# Reading the interface of a nanobody designed against a DUF4393 protein

The starting design is a 126-residue nanobody that lies across helices and loops of a DUF4393 domain-containing protein from Actinomycetes, using both its framework and its CDR loops. All structures and binding outcomes here are computed, not measured.

Target: MASLLDPFGLWGPTTRAVVATGTQVAIWTERQVLGALRSRLDIAAPPRPPRELAASTESRGGSPLRSKMDQLLDRALEQNSRAGRQELFHKIIDQLVPDEARIVGALSDGSASPMMHVFARTISGIGGEPILENASLVGKMANVSLPHMTPVYVSHLLSLGLVETGPEDPQLKNDYQILGADSAVLRALKAGKRGPMEARVERYTIRLSAFGRDLWDAATSGDNA

Starting nanobody: QVQLVESGGGLVQAGGSLRLSCAVSGRSEGIRMMGWFRQAPGKEREFVATIIVSTDSPLYADSVKGRFTISRDTAKNMVFLQMNSLKIEDTALYYCAVDLRKGGGRGSPNRWLDYWGQGTQVTVSS

This is the structural model for those sequences.
Amino acid sequence: MASLLDPFGLWGPTTRAVVATGTQVAIWTERQVLGALRSRLDIAAPPRPPRELAASTESRGGSPLRSKMDQLLDRALEQNSRAGRQELFHKIIDQLVPDEARIVGALSDGSASPMMHVFARTISGIGGEPILENASLVGKMANVSLPHMTPVYVSHLLSLGLVETGPEDPQLKNDYQILGADSAVLRALKAGKRGPMEARVERYTIRLSAFGRDLWDAATSGDNA
Amino acid sequence: QVQLVESGGGLVQAGGSLRLSCAVSGRSEGIRMMGWFRQAPGKEREFVATIIVSTDSPLYADSVKGRFTISRDTAKNMVFLQMNSLKIEDTALYYCAVDLRKGGGRGSPNRWLDYWGQGTQVTVSS
Repeated sequence: MASLLDPFGLWGPTTRAVVATGTQVAIWTERQVLGALRSRLDIAAPPRPPRELAASTESRGGSPLRSKMDQLLDRALEQNSRAGRQELFHKIIDQLVPDEARIVGALSDGSASPMMHVFARTISGIGGEPILENASLVGKMANVSLPHMTPVYVSHLLSLGLVETGPEDPQLKNDYQILGADSAVLRALKAGKRGPMEARVERYTIRLSAFGRDLWDAATSGDNA
Repeated sequence: QVQLVESGGGLVQAGGSLRLSCAVSGRSEGIRMMGWFRQAPGKEREFVATIIVSTDSPLYADSVKGRFTISRDTAKNMVFLQMNSLKIEDTALYYCAVDLRKGGGRGSPNRWLDYWGQGTQVTVSS
């Protein structure tokens, strides 16, 4: 209540971290706040002197990159939350290859898939160079055309927020055994050994994130038809 | 639901062979993986072999590589385990397991290999 630095009643470090991630939700629920945030972020102002940054004779109306950003900011003043969500989904789908779409579809049943990282064994048993990251059978299970690219696909889907990692799941003990028998994983385990000491393995799960489920549902429901 | 029926277990002398079969009946469309696990008395269940349906690619535990061969009959939804050069250590209850594509997560298990048979006993004697 007494914080003048936060007129919306947001306070504390935890609140700021949540506001940083959840501000988009608060913004779309309060249309007036979106306009105010743009004003306070000083994005519409030209904070960089064009002469100082550009050092170019054709900076007459700004660079193509600056013009593109200005157009986006202008559109943000008029975009409602439904149109913004649809645009976001389209942009994310445009970044996928067909194999990645198959992986998203395979995870759409809500299942958690085993995943592991393999690191070189060190004398201390801590750390080590990564040998294989994001190892999973999800690509083969989804019948992707390039199964050996599955760690790359998983890394990309994680970066887009469509999938998420979870801790090791003891109920997947049998599934981790299967993953450990994959030829790429076996080669990584062999490469990571240190004499009689086995490579270091970290076990996780992957699943469709809440955002990934929302995108899948929007794409498969016909709602955007 | 899915039913799994294993057969082909029995008593065999070390160095001998057995062939296990597993028939999958009931709702069988959408099978993604089929395989074999085993459990000896007082031990945890351990992986033996699987075959990933989409790639028809077998995976084997190190302890059985070169001795066991997994195969399947796609027309009949059957999976087989040919076990050669059997050792006393191979004595166990052998389970068939399958993974089916879930129907969207509601009420579905959150794990793979959620359908298991009752097992068939393999006993290897010296």

Numbering is sequential along each chain, rather than by an antibody scheme. Binder M33, F37, F47, T50 and L113 gather around target I178, while binder R32, M33 and W112 cover target M141. CDR2 sits against target K140, CDR3 reaches target D109, and binder E44 forms a salt bridge with target K173.

## 1. D99->E, R101->K, N110->Q

Binder D99 grazes target M141, R101 hydrogen-bonds to the backbone of target G105, and N110 brushes target S111 and A112. After these swaps, the predicted interface is far less stable, so the starting design stays.

K101 gains a salt bridge with target D109, but E99 lands near target D175, and the shifted binder loses W112's packing on target L137 and M141. Repulsion between the two acids may contribute.

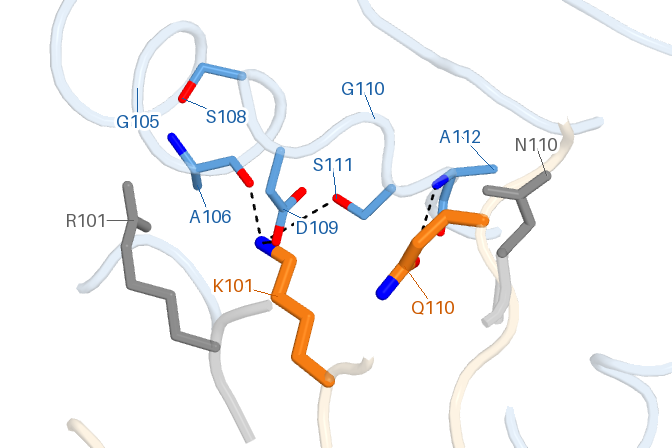
N110->Q and R101->K near target D109, S111 and A112, with old side chains gray, new ones orange and target residues blue. Each close-up shows one of several predicted models, with close polar atoms joined by dashes; the text goes by what most predictions agree on, which may be fewer bonds.

## 2. T55->R, R101->K, W112->I

Binder T55 rests on target K140, R101 bonds to target G105, and W112 spans a target patch including L137, M141 and D175. We'd expect this variant to bind about as well as the starting design, which is kept.

The smaller I112 retains only target P114 and D175, while R55 adds hydrogen bonds to target N143 and the V144 backbone. Gains and losses may cancel.

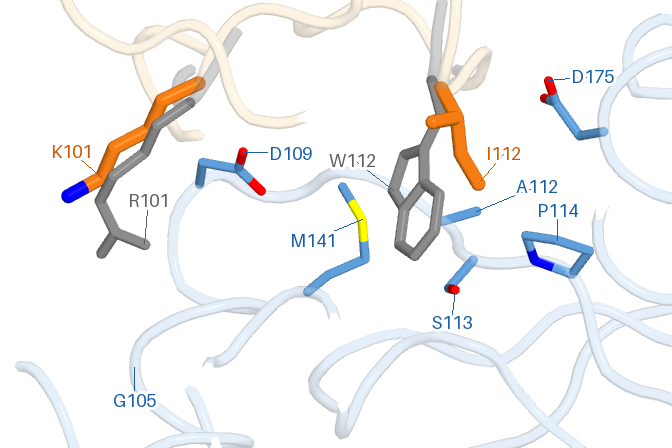
W112->I and R101->K near target D109, P114, M141 and D175.

## 3. L59->V, R101->G, G105->F

Binder L59 touches target A181, R101 bonds to target G105, and the binder's own G105 pairs backbones with target D109. If these swaps go ahead, the starting design is predicted to be much the better binder, so it stays.

V59 keeps its contact, but G101 has no lasting partner and F105 bonds to target S108 in a shifted pose. Moving a glycine probably changes which shapes CDR3 can adopt.

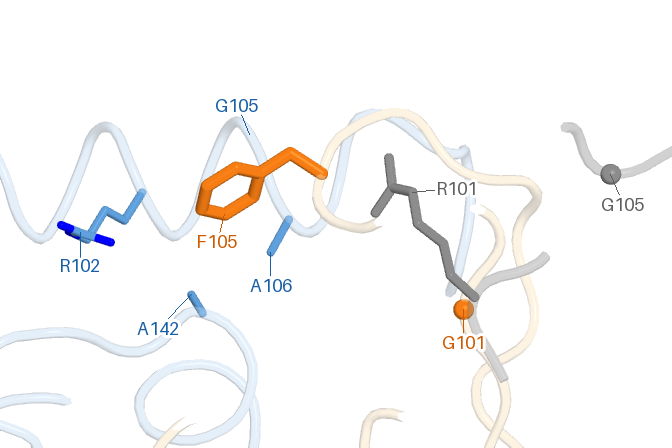
G105->F and R101->G near target R102, G105 and A106, with the old binder overlaid on the new pose.

## 4. M33->F, I52->F, D99->K

Binder M33 lies against target M141 and I178, I52 against target L137 and K140, and D99 only skims target M141. The modelled interface after these swaps is more stable, making this the best design so far.

K99 forms a salt bridge with target D175. Both phenylalanines keep their predecessors' partners, and F33 also reaches D175. The pose shifts, bringing binder L59 onto target I178 and D182. Complementary charge and fuller packing are likely reasons, though no swap is isolated.

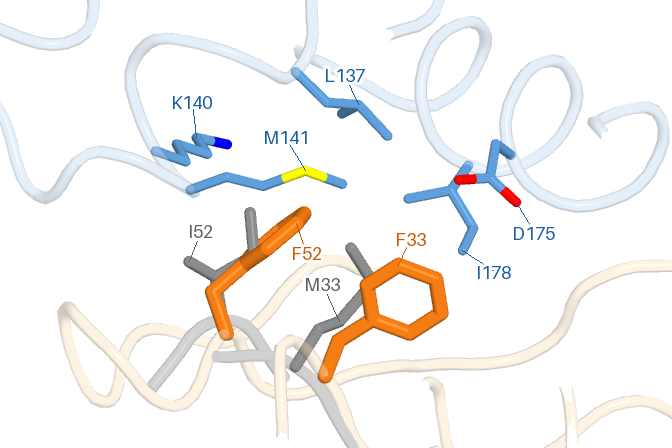
I52->F and M33->F near target L137, K140, M141, D175 and I178.

## 5. R32->G, T55->A, L59->I

Binder R32 now rests on target M141, T55 on target N143, and L59 on target I178, A181 and D182. We'd expect binding on par with the best design so far, which is retained.

G32 and A55 make only glancing contact, while I59 meets target K140, I178 and A181, and binder W112 regains target M141. Either R32 and T55 contribute little, or the new packing compensates.

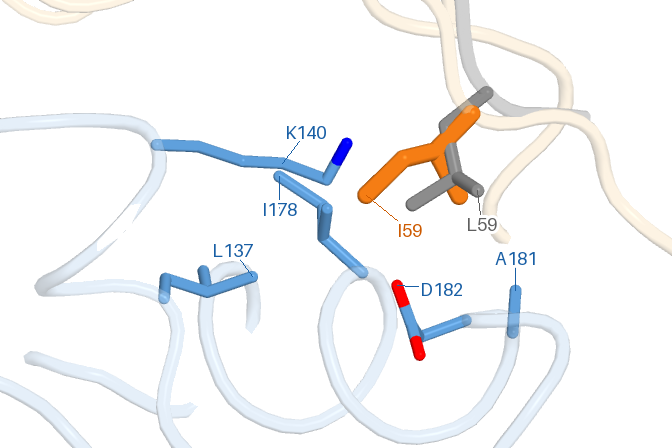
L59->I near target K140, I178, A181 and D182.

## 6. R32->K, F33->A, D114->S

Binder R32 touches target M141, F33 covers target M141, D175 and I178, and D114 hydrogen-bonds to target N174. The best design so far is predicted to outperform this variant by a wide margin, and stays.

K32 keeps its contact, but neither A33 nor S114 holds onto the target. Stripping a ring from the hydrophobic center is a plausible cause, though the lost hydrogen bond could matter too.

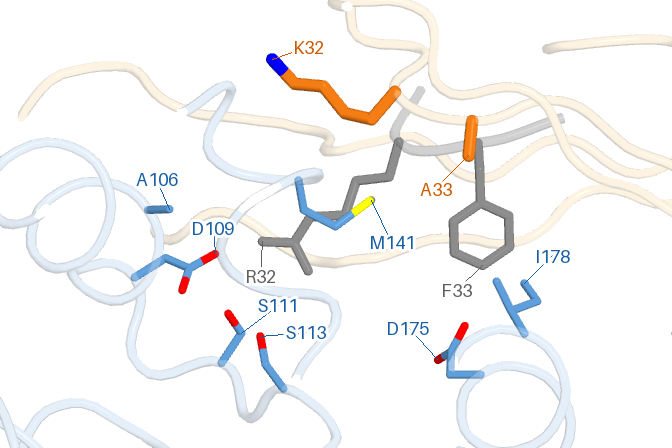
R32->K and F33->A near target M141, D175 and I178.

## 7. F52->W, L59->W, K99->Y

Binder F52 contacts target L137 and K140, L59 sits by target A181, and K99 pairs with target D175. The computed interface is less stable after these swaps, and they are dropped.

All the new rings find contacts in a shifted pose, but Y99 offers target D175 only a neutral hydrogen bond, and binder F33 leaves target I178. Extra bulk apparently fails to make up for those losses.

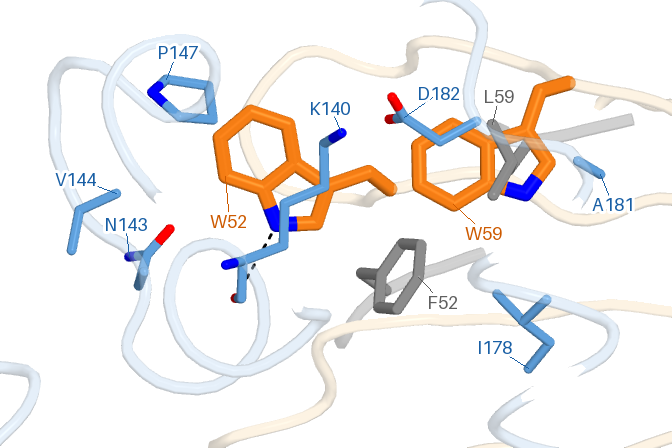
L59->W and F52->W near target K140, P147, I178 and A181.

## 8. F52->H, S54->R, D114->E

Binder F52 leans on target L137 and K140, S54 bonds to that lysine's backbone, and D114 bonds to target N174. We'd expect weaker binding from this variant, so the best design so far stands.

H52 and R54 hydrogen-bond to target N143, but R54 also approaches the positive target R102, and E114 loses steady contact. Repulsion and lost packing may outweigh the new bonds.

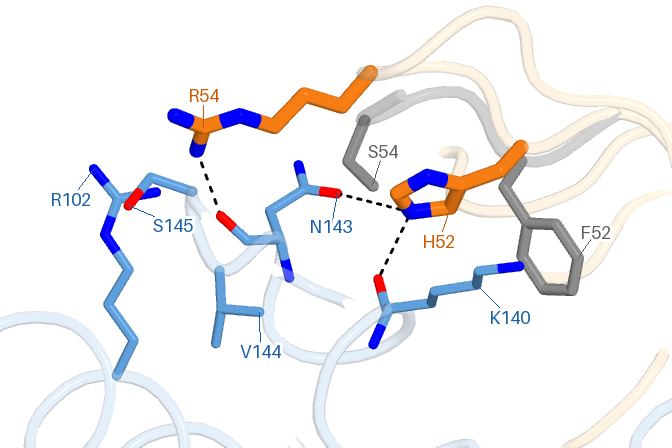
S54->R and F52->H near target R102, K140 and N143, with the old binder overlaid on the new pose.

## 9. R32->S, F52->I, S54->K

Binder R32 touches target M141, F52 meets target L137 and K140, and S54 bonds to the target K140 backbone. If these swaps go ahead, the best design so far remains the better predicted binder, so it is kept.

In a shifted pose, S32 bonds to target M141 and N143, I52 keeps only target K140, and K54 rests on target N143. Losing the short serine's backbone bond may be part of the cost.

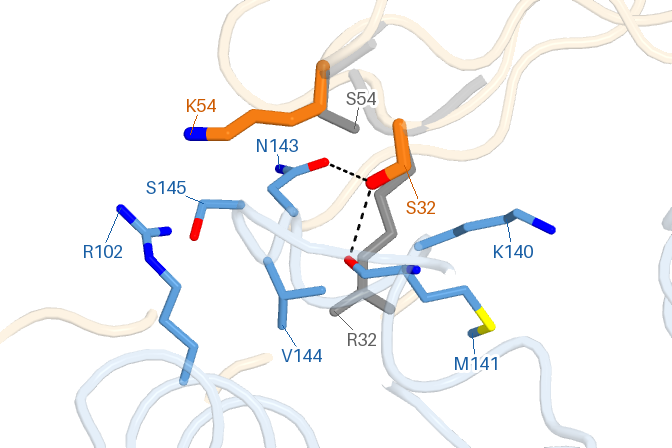
R32->S and S54->K near target K140, M141 and N143, with the old binder overlaid on the new pose.

## 10. F52->I, S54->T, K99->R

Binder F52 and S54 both engage target K140, while K99 pairs with target D175. The predicted interface after these swaps is far less stable, and the variant is set aside.

I52 and T54 reach target M141, and R99 keeps the salt bridge. However, binder F37 and L59 both lose target I178. Accommodating the larger arginine might loosen that packing, though the contacts don't clearly explain so large a drop.

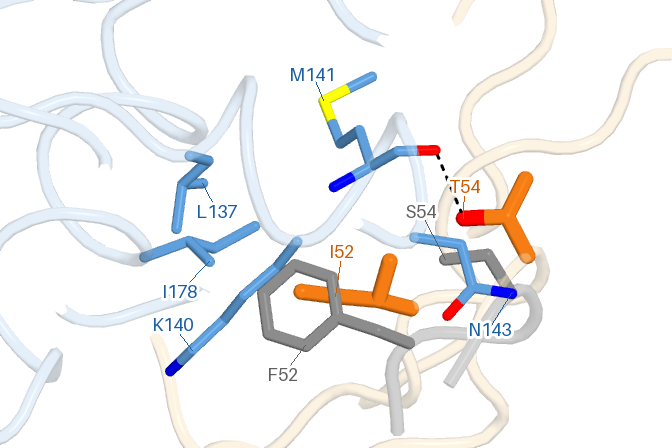
F52->I and S54->T near target L137, K140 and M141.

## 11. R32->K, K99->R, K102->G

Binder R32 lies on target M141, K99 pairs with target D175, and K102 has no regular partner. We'd expect weaker binding than for the best design so far, which stays.

The swapped positions keep the same contacts, while binder W112 trades its hydrogen bond to target D109 for one to the target A112 backbone. Arginine at 99, shared with variant 10, is a suspect, but the cause is unclear.

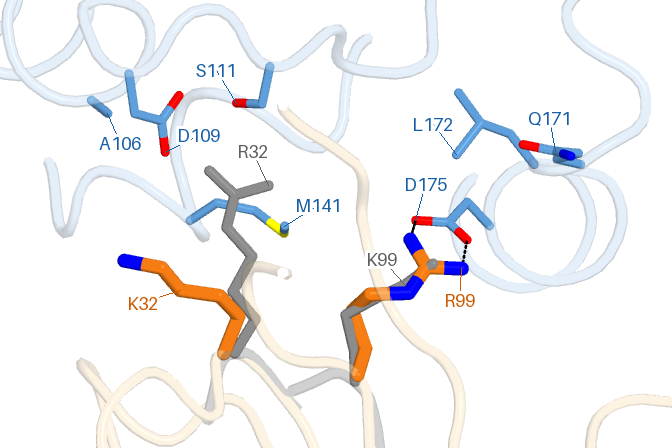
K99->R and R32->K near target D109, M141 and D175.

## 12. R32->I, S54->L, L59->T

Binder R32 contacts target M141, S54 bonds to the target K140 backbone, and L59 spans target I178, A181 and D182. Against this variant, the best design so far is predicted to be much the better binder, and is retained.

I32 keeps its contact, but L54 only brushes the target and T59 holds just target A181. The missing hydroxyl at 54 and reduced packing at 59 probably help unseat CDR2.

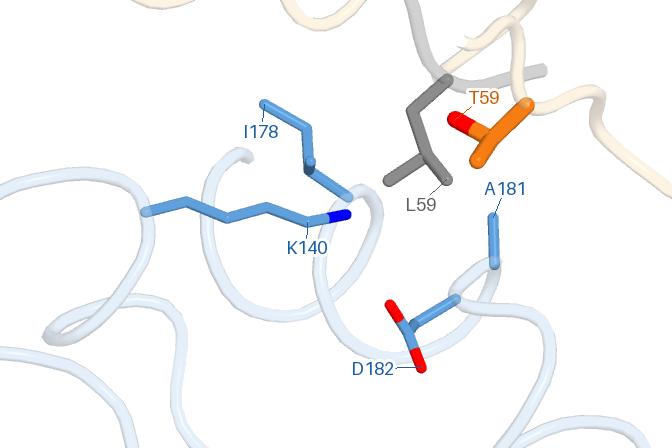
L59->T near target I178, A181 and D182.

## 13. F52->I, S54->T, T55->S

Binder F52 sits on target L137 and K140, S54 bonds to the target K140 backbone, and T55 touches target N143. The modelled interface after these swaps is more stable, and this becomes the best design so far.

I52 packs against target K140 and M141, T54 bonds to both their backbones, and S55 also bonds to the K140 backbone. Small hydroxyl side chains seem to suit this exposed main chain. Variant 10 shares I52 and T54, so the difference lies in having S55, keeping K99, or both.

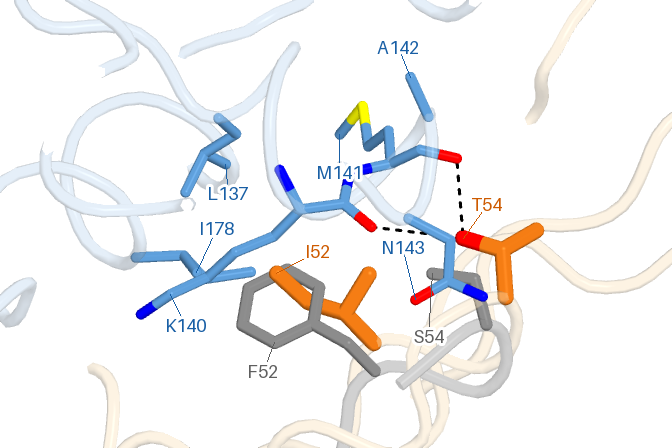
F52->I and S54->T near target K140, M141 and N143.

## 14. I52->V, K99->R, D114->Y

Binder I52 covers target K140 and M141, K99 pairs with target D175, and D114 bonds to target N174 beside that same acid. We'd expect this variant to bind more weakly than the best design so far, so it is dropped.

Y114 replaces a like-charge pairing with a hydrogen bond to target D175, and R99 keeps the salt bridge. Yet V52 loses target M141 and, with the pose shifted, binder T54 loses its backbone bonds, which may outweigh the gain.

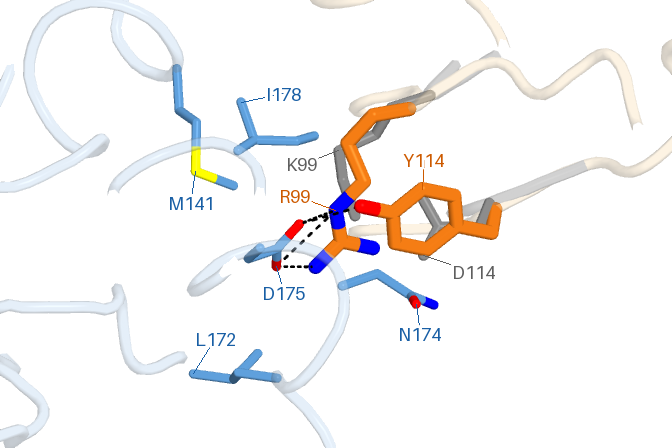
D114->Y and K99->R near target N174 and D175, with the old binder overlaid on the new pose.

## 15. I52->L, S55->E, K99->N

Binder I52 touches target K140 and M141, S55 bonds to the target K140 backbone, and K99 pairs with target D175. If these swaps go ahead, the best design so far is predicted to bind far better, so it stays.

N99 hardly reaches target D175, while L52 and E55 merely rest against target K140. Losing both the salt bridge and a backbone bond is the likely cost.

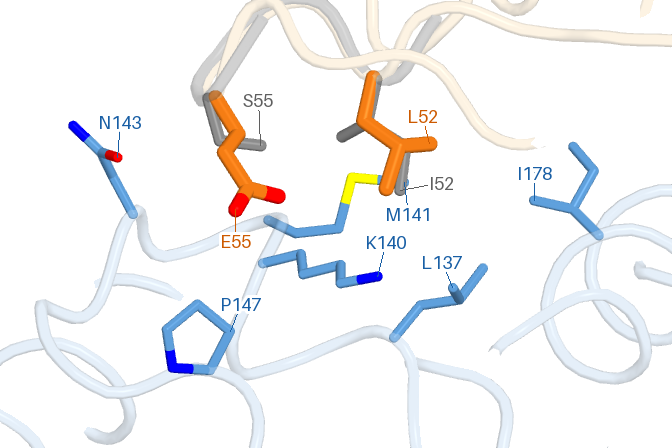
I52->L and S55->E near target K140, M141 and N143.

## 16. I52->R, S55->W, L59->T

Binder I52 lies against target K140 and M141, S55 engages target K140 and N143, and L59 touches target D182. The predicted interface after these swaps is far less stable, and they are not kept.

This variant cannot be placed reliably, so its contacts are unknown. Bulky residues may crowd CDR2, and R52 could be repelled by target K140, but that is conjecture.

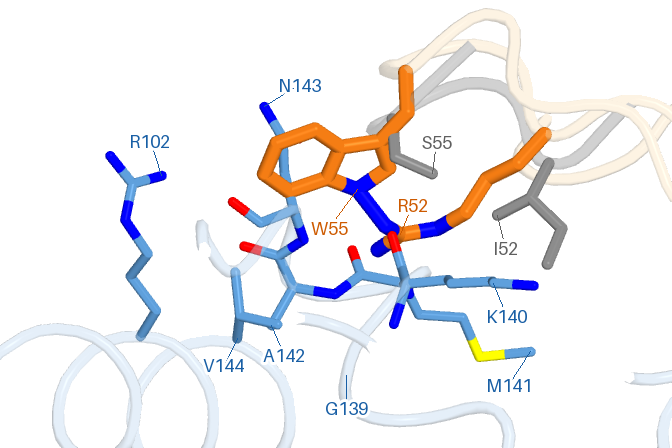
I52->R and S55->W near target K140, M141 and N143, with the variant overlaid on the earlier design's pose.

## What this target wants from a binder

The best design overall is variant 13, carrying M33->F, S54->T, T55->S and D99->K, with position 52 back at isoleucine. Its interface is modelled with confidence, and it is predicted to bind far better than the start.

Final nanobody: QVQLVESGGGLVQAGGSLRLSCAVSGRSEGIRFMGWFRQAPGKEREFVATIIVTSDSPLYADSVKGRFTISRDTAKNMVFLQMNSLKIEDTALYYCAVKLRKGGGRGSPNRWLDYWGQGTQVTVSS

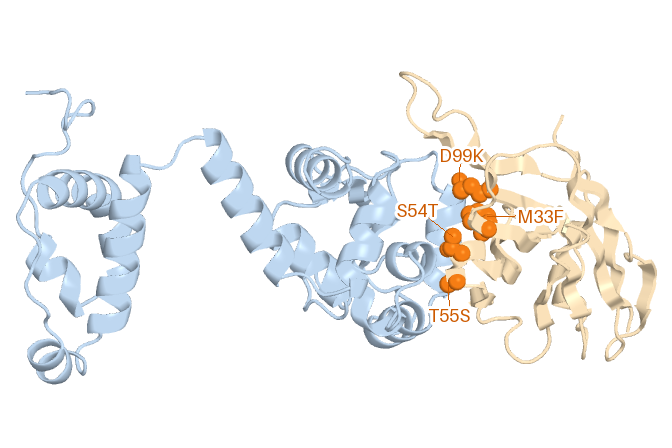
The final complex, with the target pale blue, the binder pale orange and side chains that differ from the start as orange spheres.

The predictions favor a hydrophobic center, with binder F33, F37, F47 and T50 around target I178, and I52 against target K140 and M141. Next to it, they favor lysine at binder position 99 to pair with target D175, and small hydroxyl side chains at 54 and 55 to bond with the target backbone. Binder E44 and D62 add salt bridges to target K173 and K190, while position 32 appears more forgiving.

They disfavor variants that replace binder K99, even with arginine, cut F33 down to alanine, put long side chains at 54, or replace D114 and its hydrogen bond to target N174. Because the swaps come in groups, these are patterns across variants rather than proven effects of single residues.